# A minibinder against a GAF domain-containing protein from Pseudomonadota

Target sequence: MTDWTRSPFEPDIARLRRVPEVEAMLREVCDITGLGFAAIARVTDTHWVACQVLDRIDFGLKAGEELDLKTTICDEIRQCGWHVIIDHASDHPDWRTHHTPAMYGFESYISVPIRRDGEMFGTLCAIDPAPSRQPLALLYPRIQAIADQIAEQLELADDQSRDRQVSTR

Starting binder, 76 residues: NSYNFRFVRNFEDLMKALRDLLELADKEEAIEVFLAIFNDEKIEELIEERPEEFAEHGIRTAEDGEKYFREWVAQQ

A model of the two together, with the target as the first chain:
């Protein structure tokens, strides 16, 4: 259980959990990829926090929970700025020896950055223990578009918070 | 298949990725997916890392790169 009251990221996490469009976006990710788990994570240089999840495969990670940042591919995405697409981890020379797929028990993975004003907020990711039945690279433009829409929802939420704060001063 | 720039470091890696996409989709879809994955910013980063290598193919900017990849695909 993550101590939400001490996380500097709790306001962002709470915002995403209250946006109903995000749940529909995660359903779309799972539906178009065929992967059984999708999540929006807040990713910083110190933390990986699940903001919202859709879990059809009992992966077991819930909103508000953390992963050890250094164990995640999302930390690599944060450092290099590139997305990651894996159809079949054990069939790829670089991924079959990578610690993350083995540690979390997945064979297929797609993760793209969610960026606000050019800075990384986190990732939109999906995984499955089975290899993908389709080439995930062909879906990248659609997955990145969903990540961009999530960033737009975060901007809208921020604007509404600023408006309320100004009004109540 | 795995596409992230941690494993795409040079011109030949880009061409391999493009050839791999052509095995999976028709020319029109393959080139549009390729340029979505390796957008202008990403291509400029690769050019800046290896400017002489890309210049050997007439590529000095992301715009040069896009033209090159579209023309190359058209010939396949």
């Amino acid at each position: 259980m993550t101590d939400w009251t001490r996380s500097p990221f709790e306001p962002d996490i709470a915002r995403l959990r209250r946006v109903p469009e995000v749940e529909a976006m995660l359903r779309e990710v799972c539906d178009i990829t065929g992967l059984g788990f999708a999540a929006i994570a807040r990713v910083t240089d110190t933390h990986w926090v699940a903001c919202q999840v859709l879990d059809r495969i009992d992966f077991g990670l819930k909103a508000g929970e953390e992963l050890d940042l250094k164990t995640t591919i999302c930390d690599e995405i944060r450092q290099c700025g590139w997305h990651v697409i894996i159809d079949h981890a054990s069939d790829h020379p670089d991924w079959r020896t990578h610690h993350t797929p083995a540690m979390y028990g997945f064979e297929s993975y797609i993760s793209v950055p969610i960026r606000r004003d050019g800075e990384m907020f986190g990732t939109l990711c999906a995984i499955d223990p089975a290899p993908s039945r389709q080439p995930l690279a062909l879906l990248y433009p659609r997955i990145q578009a969903i990540a961009d829409q999530i960033a737009e929802q975060l901007e809208l939420a921020d604007d509404q918070s600023r408006d309320r704060q100004v009004s109540t001063r | 298949n795995s596409y992230n720039f941690r494993f795409v470091r040079n011109f030949e890696d880009l061409m391999k990725a493009l050839r791999d996409l052509l095995e999976l989709a028709d020319k029109e879809e393959a080139i549009e997916v390729f340029l979505a994955i390796f957008n202008d910013e990403k291509i400029e980063e690769l050019i800046e890392e290896r400017p002489e290598e890309f210049a050997e193919h007439g590529i000095r900017t992301a715009e040069d790169g896009e033209k090159y990849f579209r023309e190359w695909v058209a010939q396949q």

The site combined a target strand and its flanking loops, from Gly81 to Asp87, with nearby Glu76, His92 and Trp95 and a largely hydrophobic patch from Pro135 to Pro141. The binder's N-terminal loop lay along the strand, its first two helices met the patch, and its third reached the target's Trp82.

All structures and effects on binding were computed, not measured. Each mutant made one change to the binder and was compared with the running best, initially the starting design.

## 1. Ile37 to Val

Predicted affinity was lower with Val in place of Ile37. In binder helix 2, Ile had packed against the target's His83 and Tyr140. Val is one carbon smaller and may have underfilled that space, but the mutant could not be placed reliably.

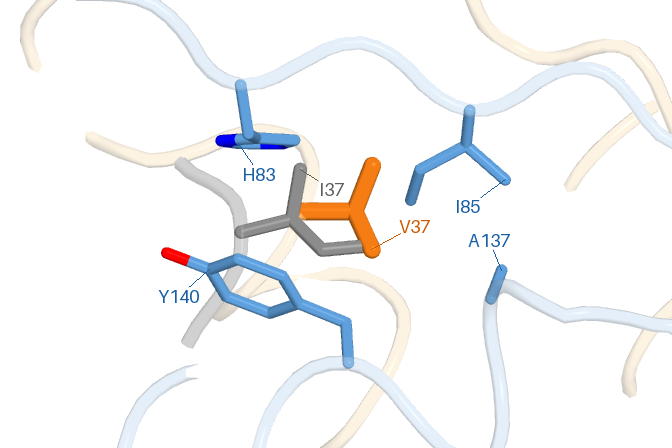
Ile37 to Val near target His83, Ile85, Ala137 and Tyr140, with the old side chain gray, the new one orange and the target blue. Here and below, any dashes link polar atoms that lie close in one sampled model; the text counts only contacts that most of the models share.

## 2. Phe5 to Trp

Changing Phe5 to Trp left predicted affinity about the same. This N-terminal loop residue traded the target's Cys80 and Trp82 for His83, Ile85 and Ala137, while binder Ser2 switched hydrogen-bond partners. The loop apparently accommodated the larger ring by rearranging, for no net benefit.

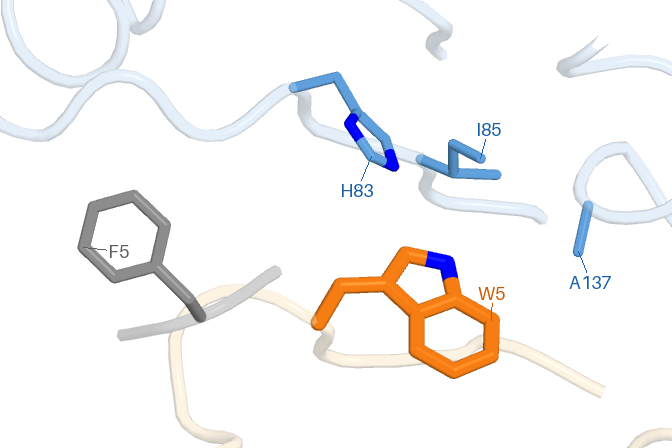
Phe5 to Trp near target His83, Ile85 and Ala137, with the old binder laid onto the new pose.

## 3. Phe38 to Leu

Phe38 to Leu made little difference to predicted affinity. From the loop after helix 2, Phe had rested on the target's Trp82, which Leu only grazed. The aromatic contact seemed dispensable, though new packing by binder Arg6 and Lys42 may have compensated.

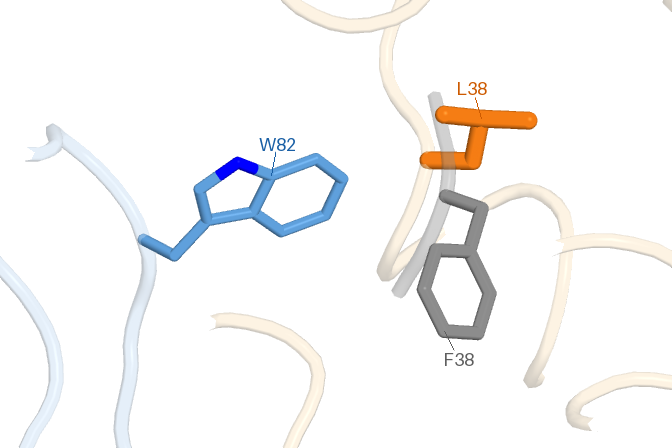
Phe38 to Leu beside target Trp82.

## 4. Phe5 to Ile

With Phe5 changed to Ile, predicted affinity was again essentially unchanged. Ile gave up the packing on the target's Cys80 and Trp82 and merely brushed His83, Val84 and Ile85. The position did not appear to need a ring.

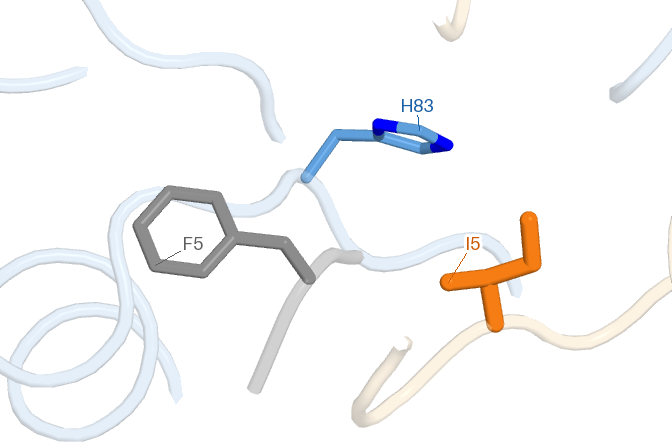
Phe5 to Ile near target His83, with the old binder laid onto the new pose.

## 5. Ala36 to Ile

Ala36 to Ile lowered predicted affinity. The Ala methyl group in helix 2 had sat against the target's Tyr140 and Pro141. A branched side chain may have crowded them, although the mutant's pose was too uncertain to confirm this.

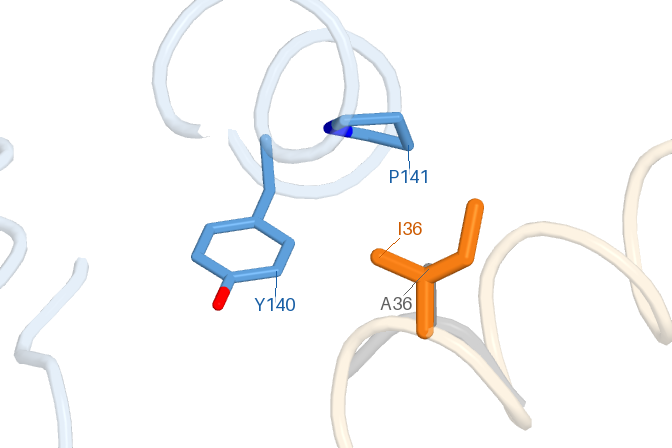
Ala36 to Ile beside target Tyr140 and Pro141.

## 6. Ala36 to Tyr

Tyr in place of Ala36 also gave lower predicted affinity. No dependable pose emerged to show whether the ring could meet the target's Tyr140 and Pro141. Together, the two substitutions suggested little spare room here.

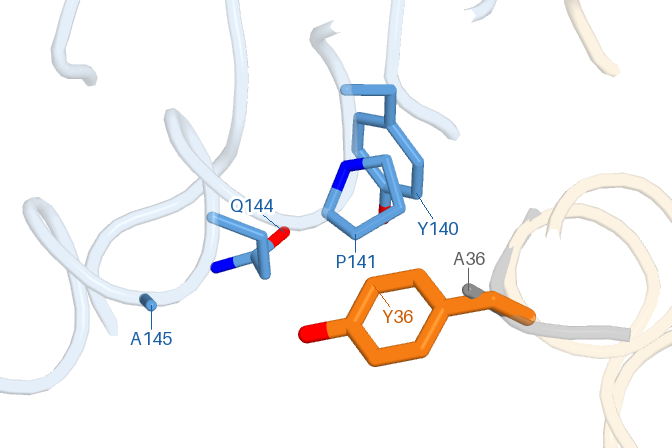
Ala36 to Tyr near target Tyr140, Pro141, Gln144 and Ala145.

## 7. Ile37 to Met

Predicted affinity rose when Ile37 became Met. Met kept the packing on the target's His83 and Tyr140 and also reached Ala137. Its longer, flexible chain plausibly filled the space better than Ile or Val. The pose shifted too, and the N-terminal contacts rearranged, so the gain may not have been purely local. This mutant became the running best.

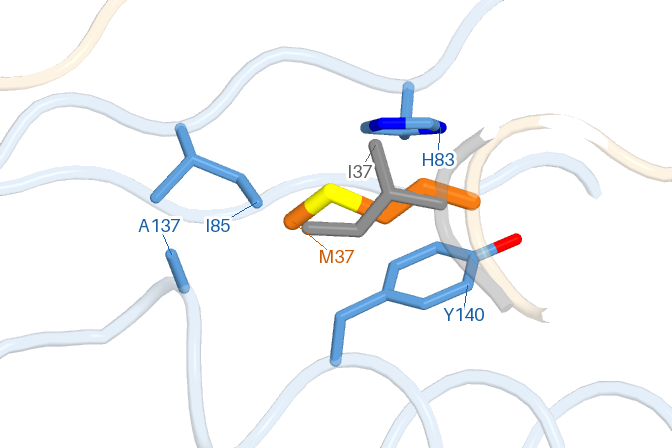
Ile37 to Met among target His83, Ile85, Ala137 and Tyr140.

## 8. Glu29 to Gln

Glu29 to Gln, added to Met37, gave higher predicted affinity. Both side chains, in helix 2, made only marginal contact with the target's Leu138. Farther away, binder Asn1 regained its backbone hydrogen bond to target Asp87, and Ser2 its bonds to Ile85 and Trp95. Removing a charge beside a hydrophobic patch may have helped, but the local contacts did not explain the gain. Gln29 was carried forward.

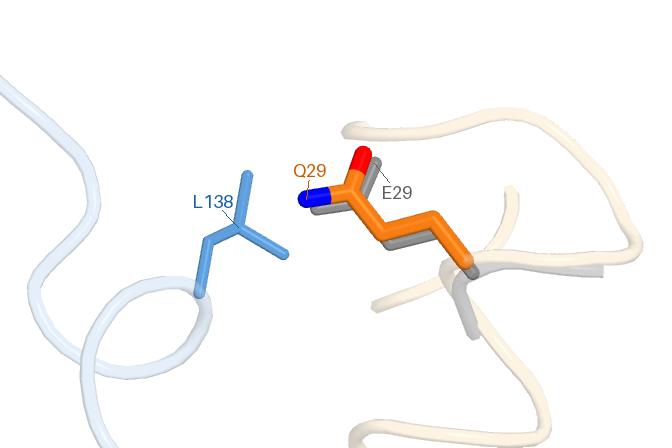
Glu29 to Gln near target Leu138.

## 9. Arg6 to Lys

Replacing Arg6 with Lys reduced predicted affinity. At this loop position, Lys kept the salt bridge to the target's Glu76 and the packing on Trp95, but lost the hydrogen bond to His98. Binder Glu45 also lost its bond to target Trp82. Charge alone seemed insufficient, perhaps because Arg's broad guanidinium group can engage several partners at once.

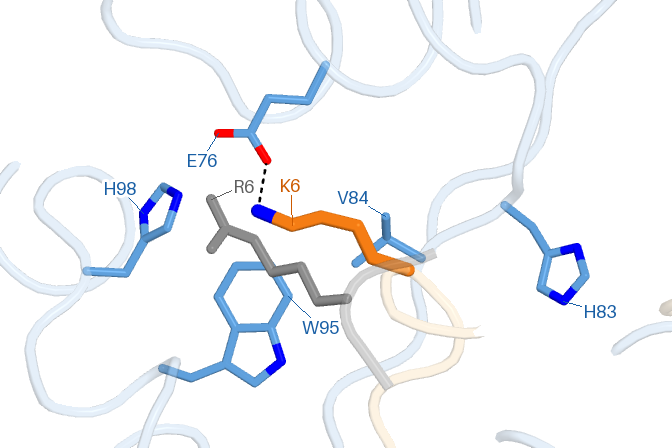
Arg6 to Lys among target Glu76, His83, Val84, Trp95 and His98.

## 10. Tyr3 to Phe

Predicted affinity fell with Tyr3 changed to Phe. The ring still packed on the target's Ala137, but the loop's backbone bond to Ile85 gave way to one with Asp87, and binder Glu45 again released target Trp82. The Tyr hydroxyl had no identified partner, so its effect may have been indirect, through the position of the loop.

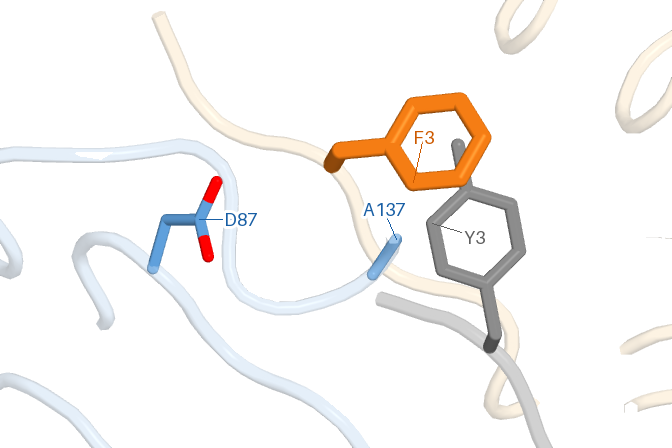
Tyr3 to Phe near target Asp87 and Ala137, with the old binder laid onto the new pose.

## 11. Leu21 to Pro

Leu21 to Pro gave much lower predicted affinity. Leu had only skimmed the target's Ala137 and Leu138, but it lay within helix 1, where Pro cannot donate the usual backbone hydrogen bond. Damage to the fold was the likely cause, though no trustworthy pose was obtained.

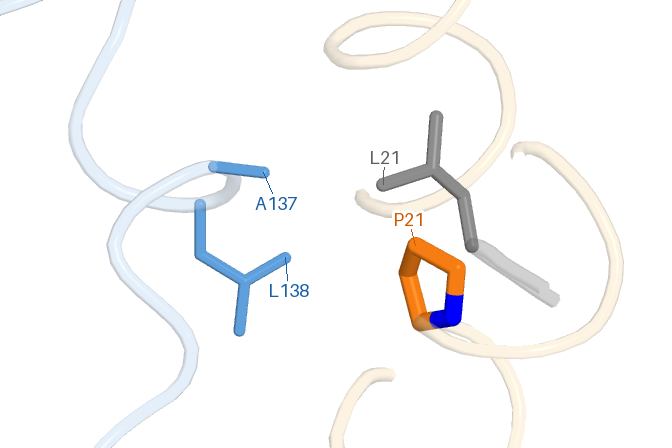
Leu21 to Pro near target Ala137 and Leu138.

## 12. Tyr3 to Asp

When Tyr3 became Asp, predicted affinity dropped sharply. Asp lost both the packing on the target's Ala137 and the backbone pairing with Ile85, making only faint contact with Ile85 and His92. Hydrogen bonds from binder Asn1 and Ser2 disappeared as well. The larger loss than with Phe suggested that the ring helped anchor the N-terminus.

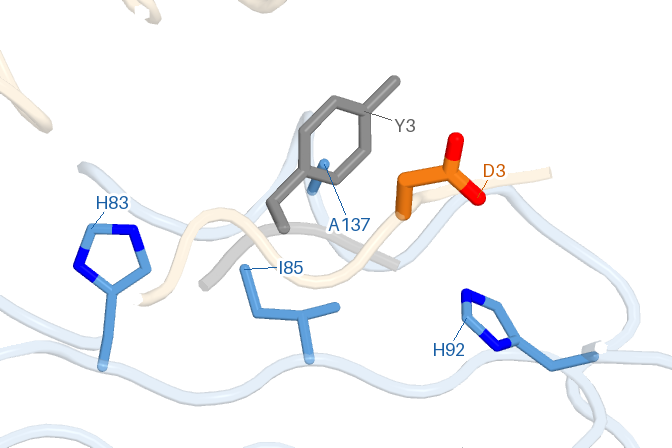
Tyr3 to Asp near target His83, Ile85, His92 and Ala137.

## 13. Lys42 to Glu

Predicted affinity was far lower for Lys42 to Glu. The change in helix 3 removed a like-charge pairing with the target's Arg115 and kept the packing on Trp82. However, Glu could not replace the hydrogen bond Lys had donated to the backbone of target Gly81, and the bonds from binder Ser2 to Ile85 and Glu45 to Trp82 were lost. These losses apparently outweighed any relief of repulsion, and repulsion from nearby Glu45 may have contributed.

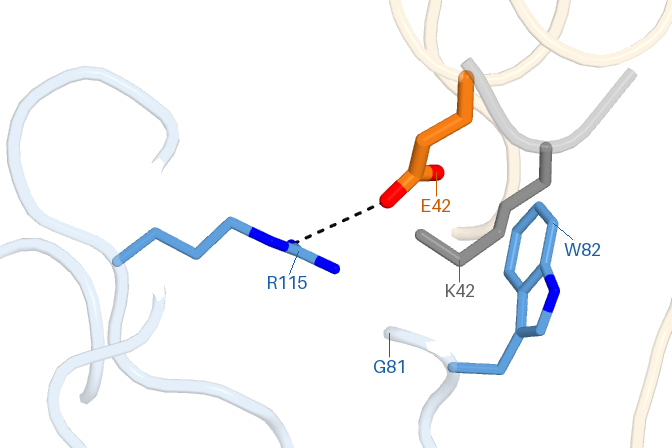
Lys42 to Glu near target Gly81, Trp82 and Arg115.

## 14. Gln29 to Asn

Shortening Gln29 to Asn lowered predicted affinity greatly. Contact with the target's Leu138 remained slight, and the loss of binder Arg6's packing on target Trp95 hardly accounted for so large a drop. Neutrality was evidently not enough: Asn favors helices less than Gln or Glu and may have unsettled helix 2.

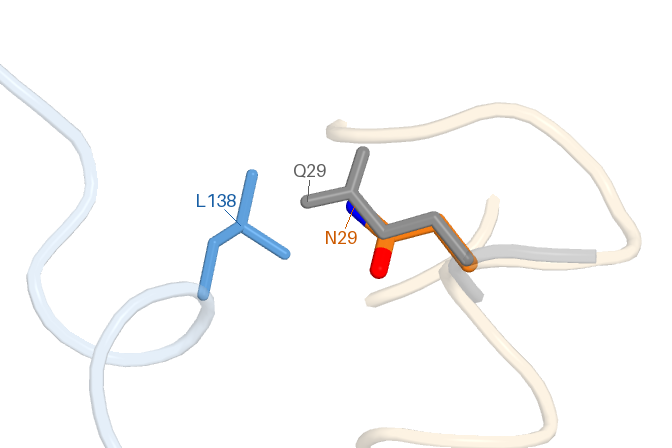
Gln29 to Asn near target Leu138.

## 15. Phe5 to Lys

Phe5 to Lys raised predicted affinity. By this point Phe packed on the target's Glu76, Cys80 and Trp82, and Lys retained the latter two, presumably through its hydrocarbon stem. Binder Arg6 moved its packing from target Trp95 to Glu76, and Lys42 gained packing and a hydrogen bond with target His83. Positive charge near Glu76 may have offered something Trp and Ile lacked, though Lys5 formed no salt bridge and those mutants had a different background. Lys5 joined the running best.

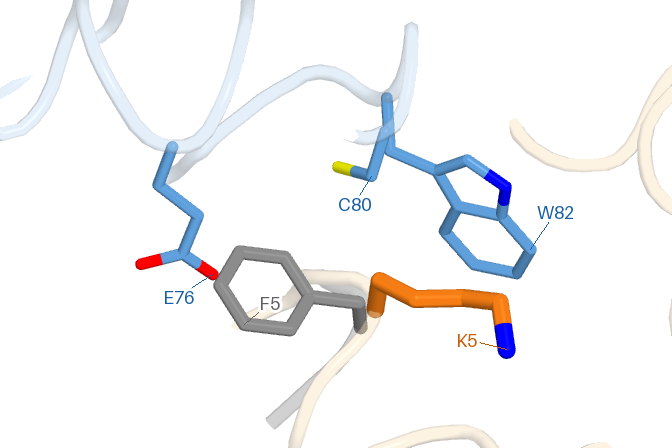
Phe5 to Lys beside target Glu76, Cys80 and Trp82.

## 16. Asn4 to Pro

Asn4 to Pro left predicted affinity roughly level. In the N-terminal loop, packing on the target's Val84 gave way to glancing contacts from Glu76 to Trp95. Binder Asn1 and Tyr3 lost their backbone pairing with target Asp87 and Ile85, but a new bond from Tyr3 to His83 and extra packing elsewhere may have offset this. Asn4 was retained.

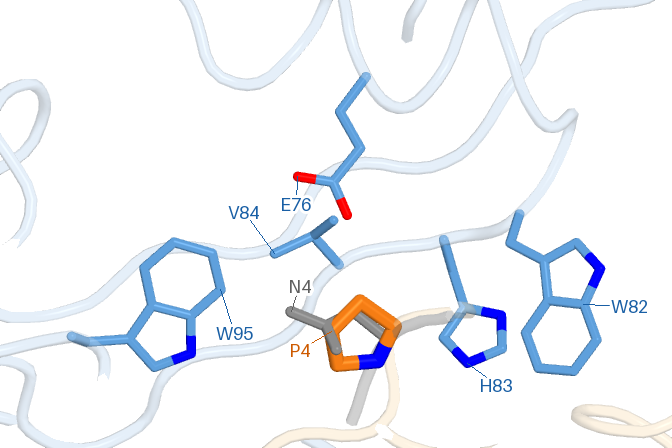
Asn4 to Pro among target Glu76, Trp82, His83, Val84 and Trp95.

## The final design and what the target favors

The best design combined Ile37 to Met, Glu29 to Gln and Phe5 to Lys. Its predicted affinity was far higher than at the start, and its interface was modelled with confidence.

Final sequence: NSYNKRFVRNFEDLMKALRDLLELADKEQAIEVFLAMFNDEKIEELIEERPEEFAEHGIRTAEDGEKYFREWVAQQ

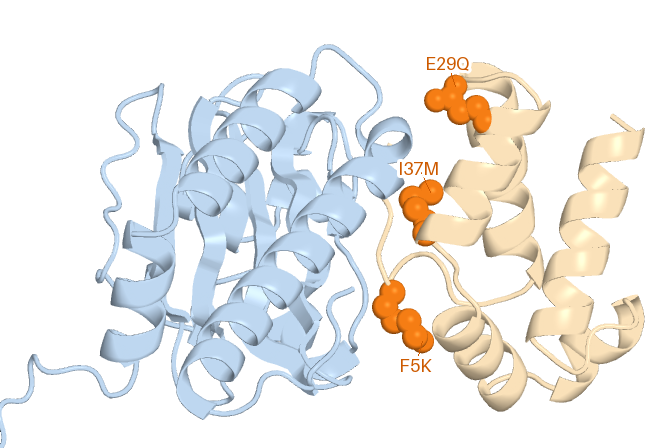
The final complex, with the target pale blue, the binder pale orange and the side chains that differ from the start as orange spheres.

The predictions favored an N-terminal loop hydrogen-bonded to the target's Ile85 and Asp87, with binder Tyr3 resting on Ala137. Near target Glu76 they favored Lys at binder position 5 and Arg at 6, although Arg6's bond to His98 was absent from the final model. Positions 4 and 38, and position 5 among hydrophobic residues, tolerated the substitutions tried.

On the hydrophobic patch, where binder Leu24 and Val33 covered target Leu138, the predictions preferred a small Ala36 against Tyr140 and Pro141 and a long, flexible Met37 spanning His83, Ala137 and Tyr140. At the edge, neutral, helix-friendly Gln29 did best. Helix 3 was served by a hydrogen-bond donor, Lys42, beside target Trp82 and His83, with binder Glu45 bonded to Trp82.

The predictions argued against bulk at binder position 36, Val at 37, Lys at 6 and Phe at 3, and most strongly against acidic residues at 3 or 42, Asn at 29 and Pro at 21 in helix 1.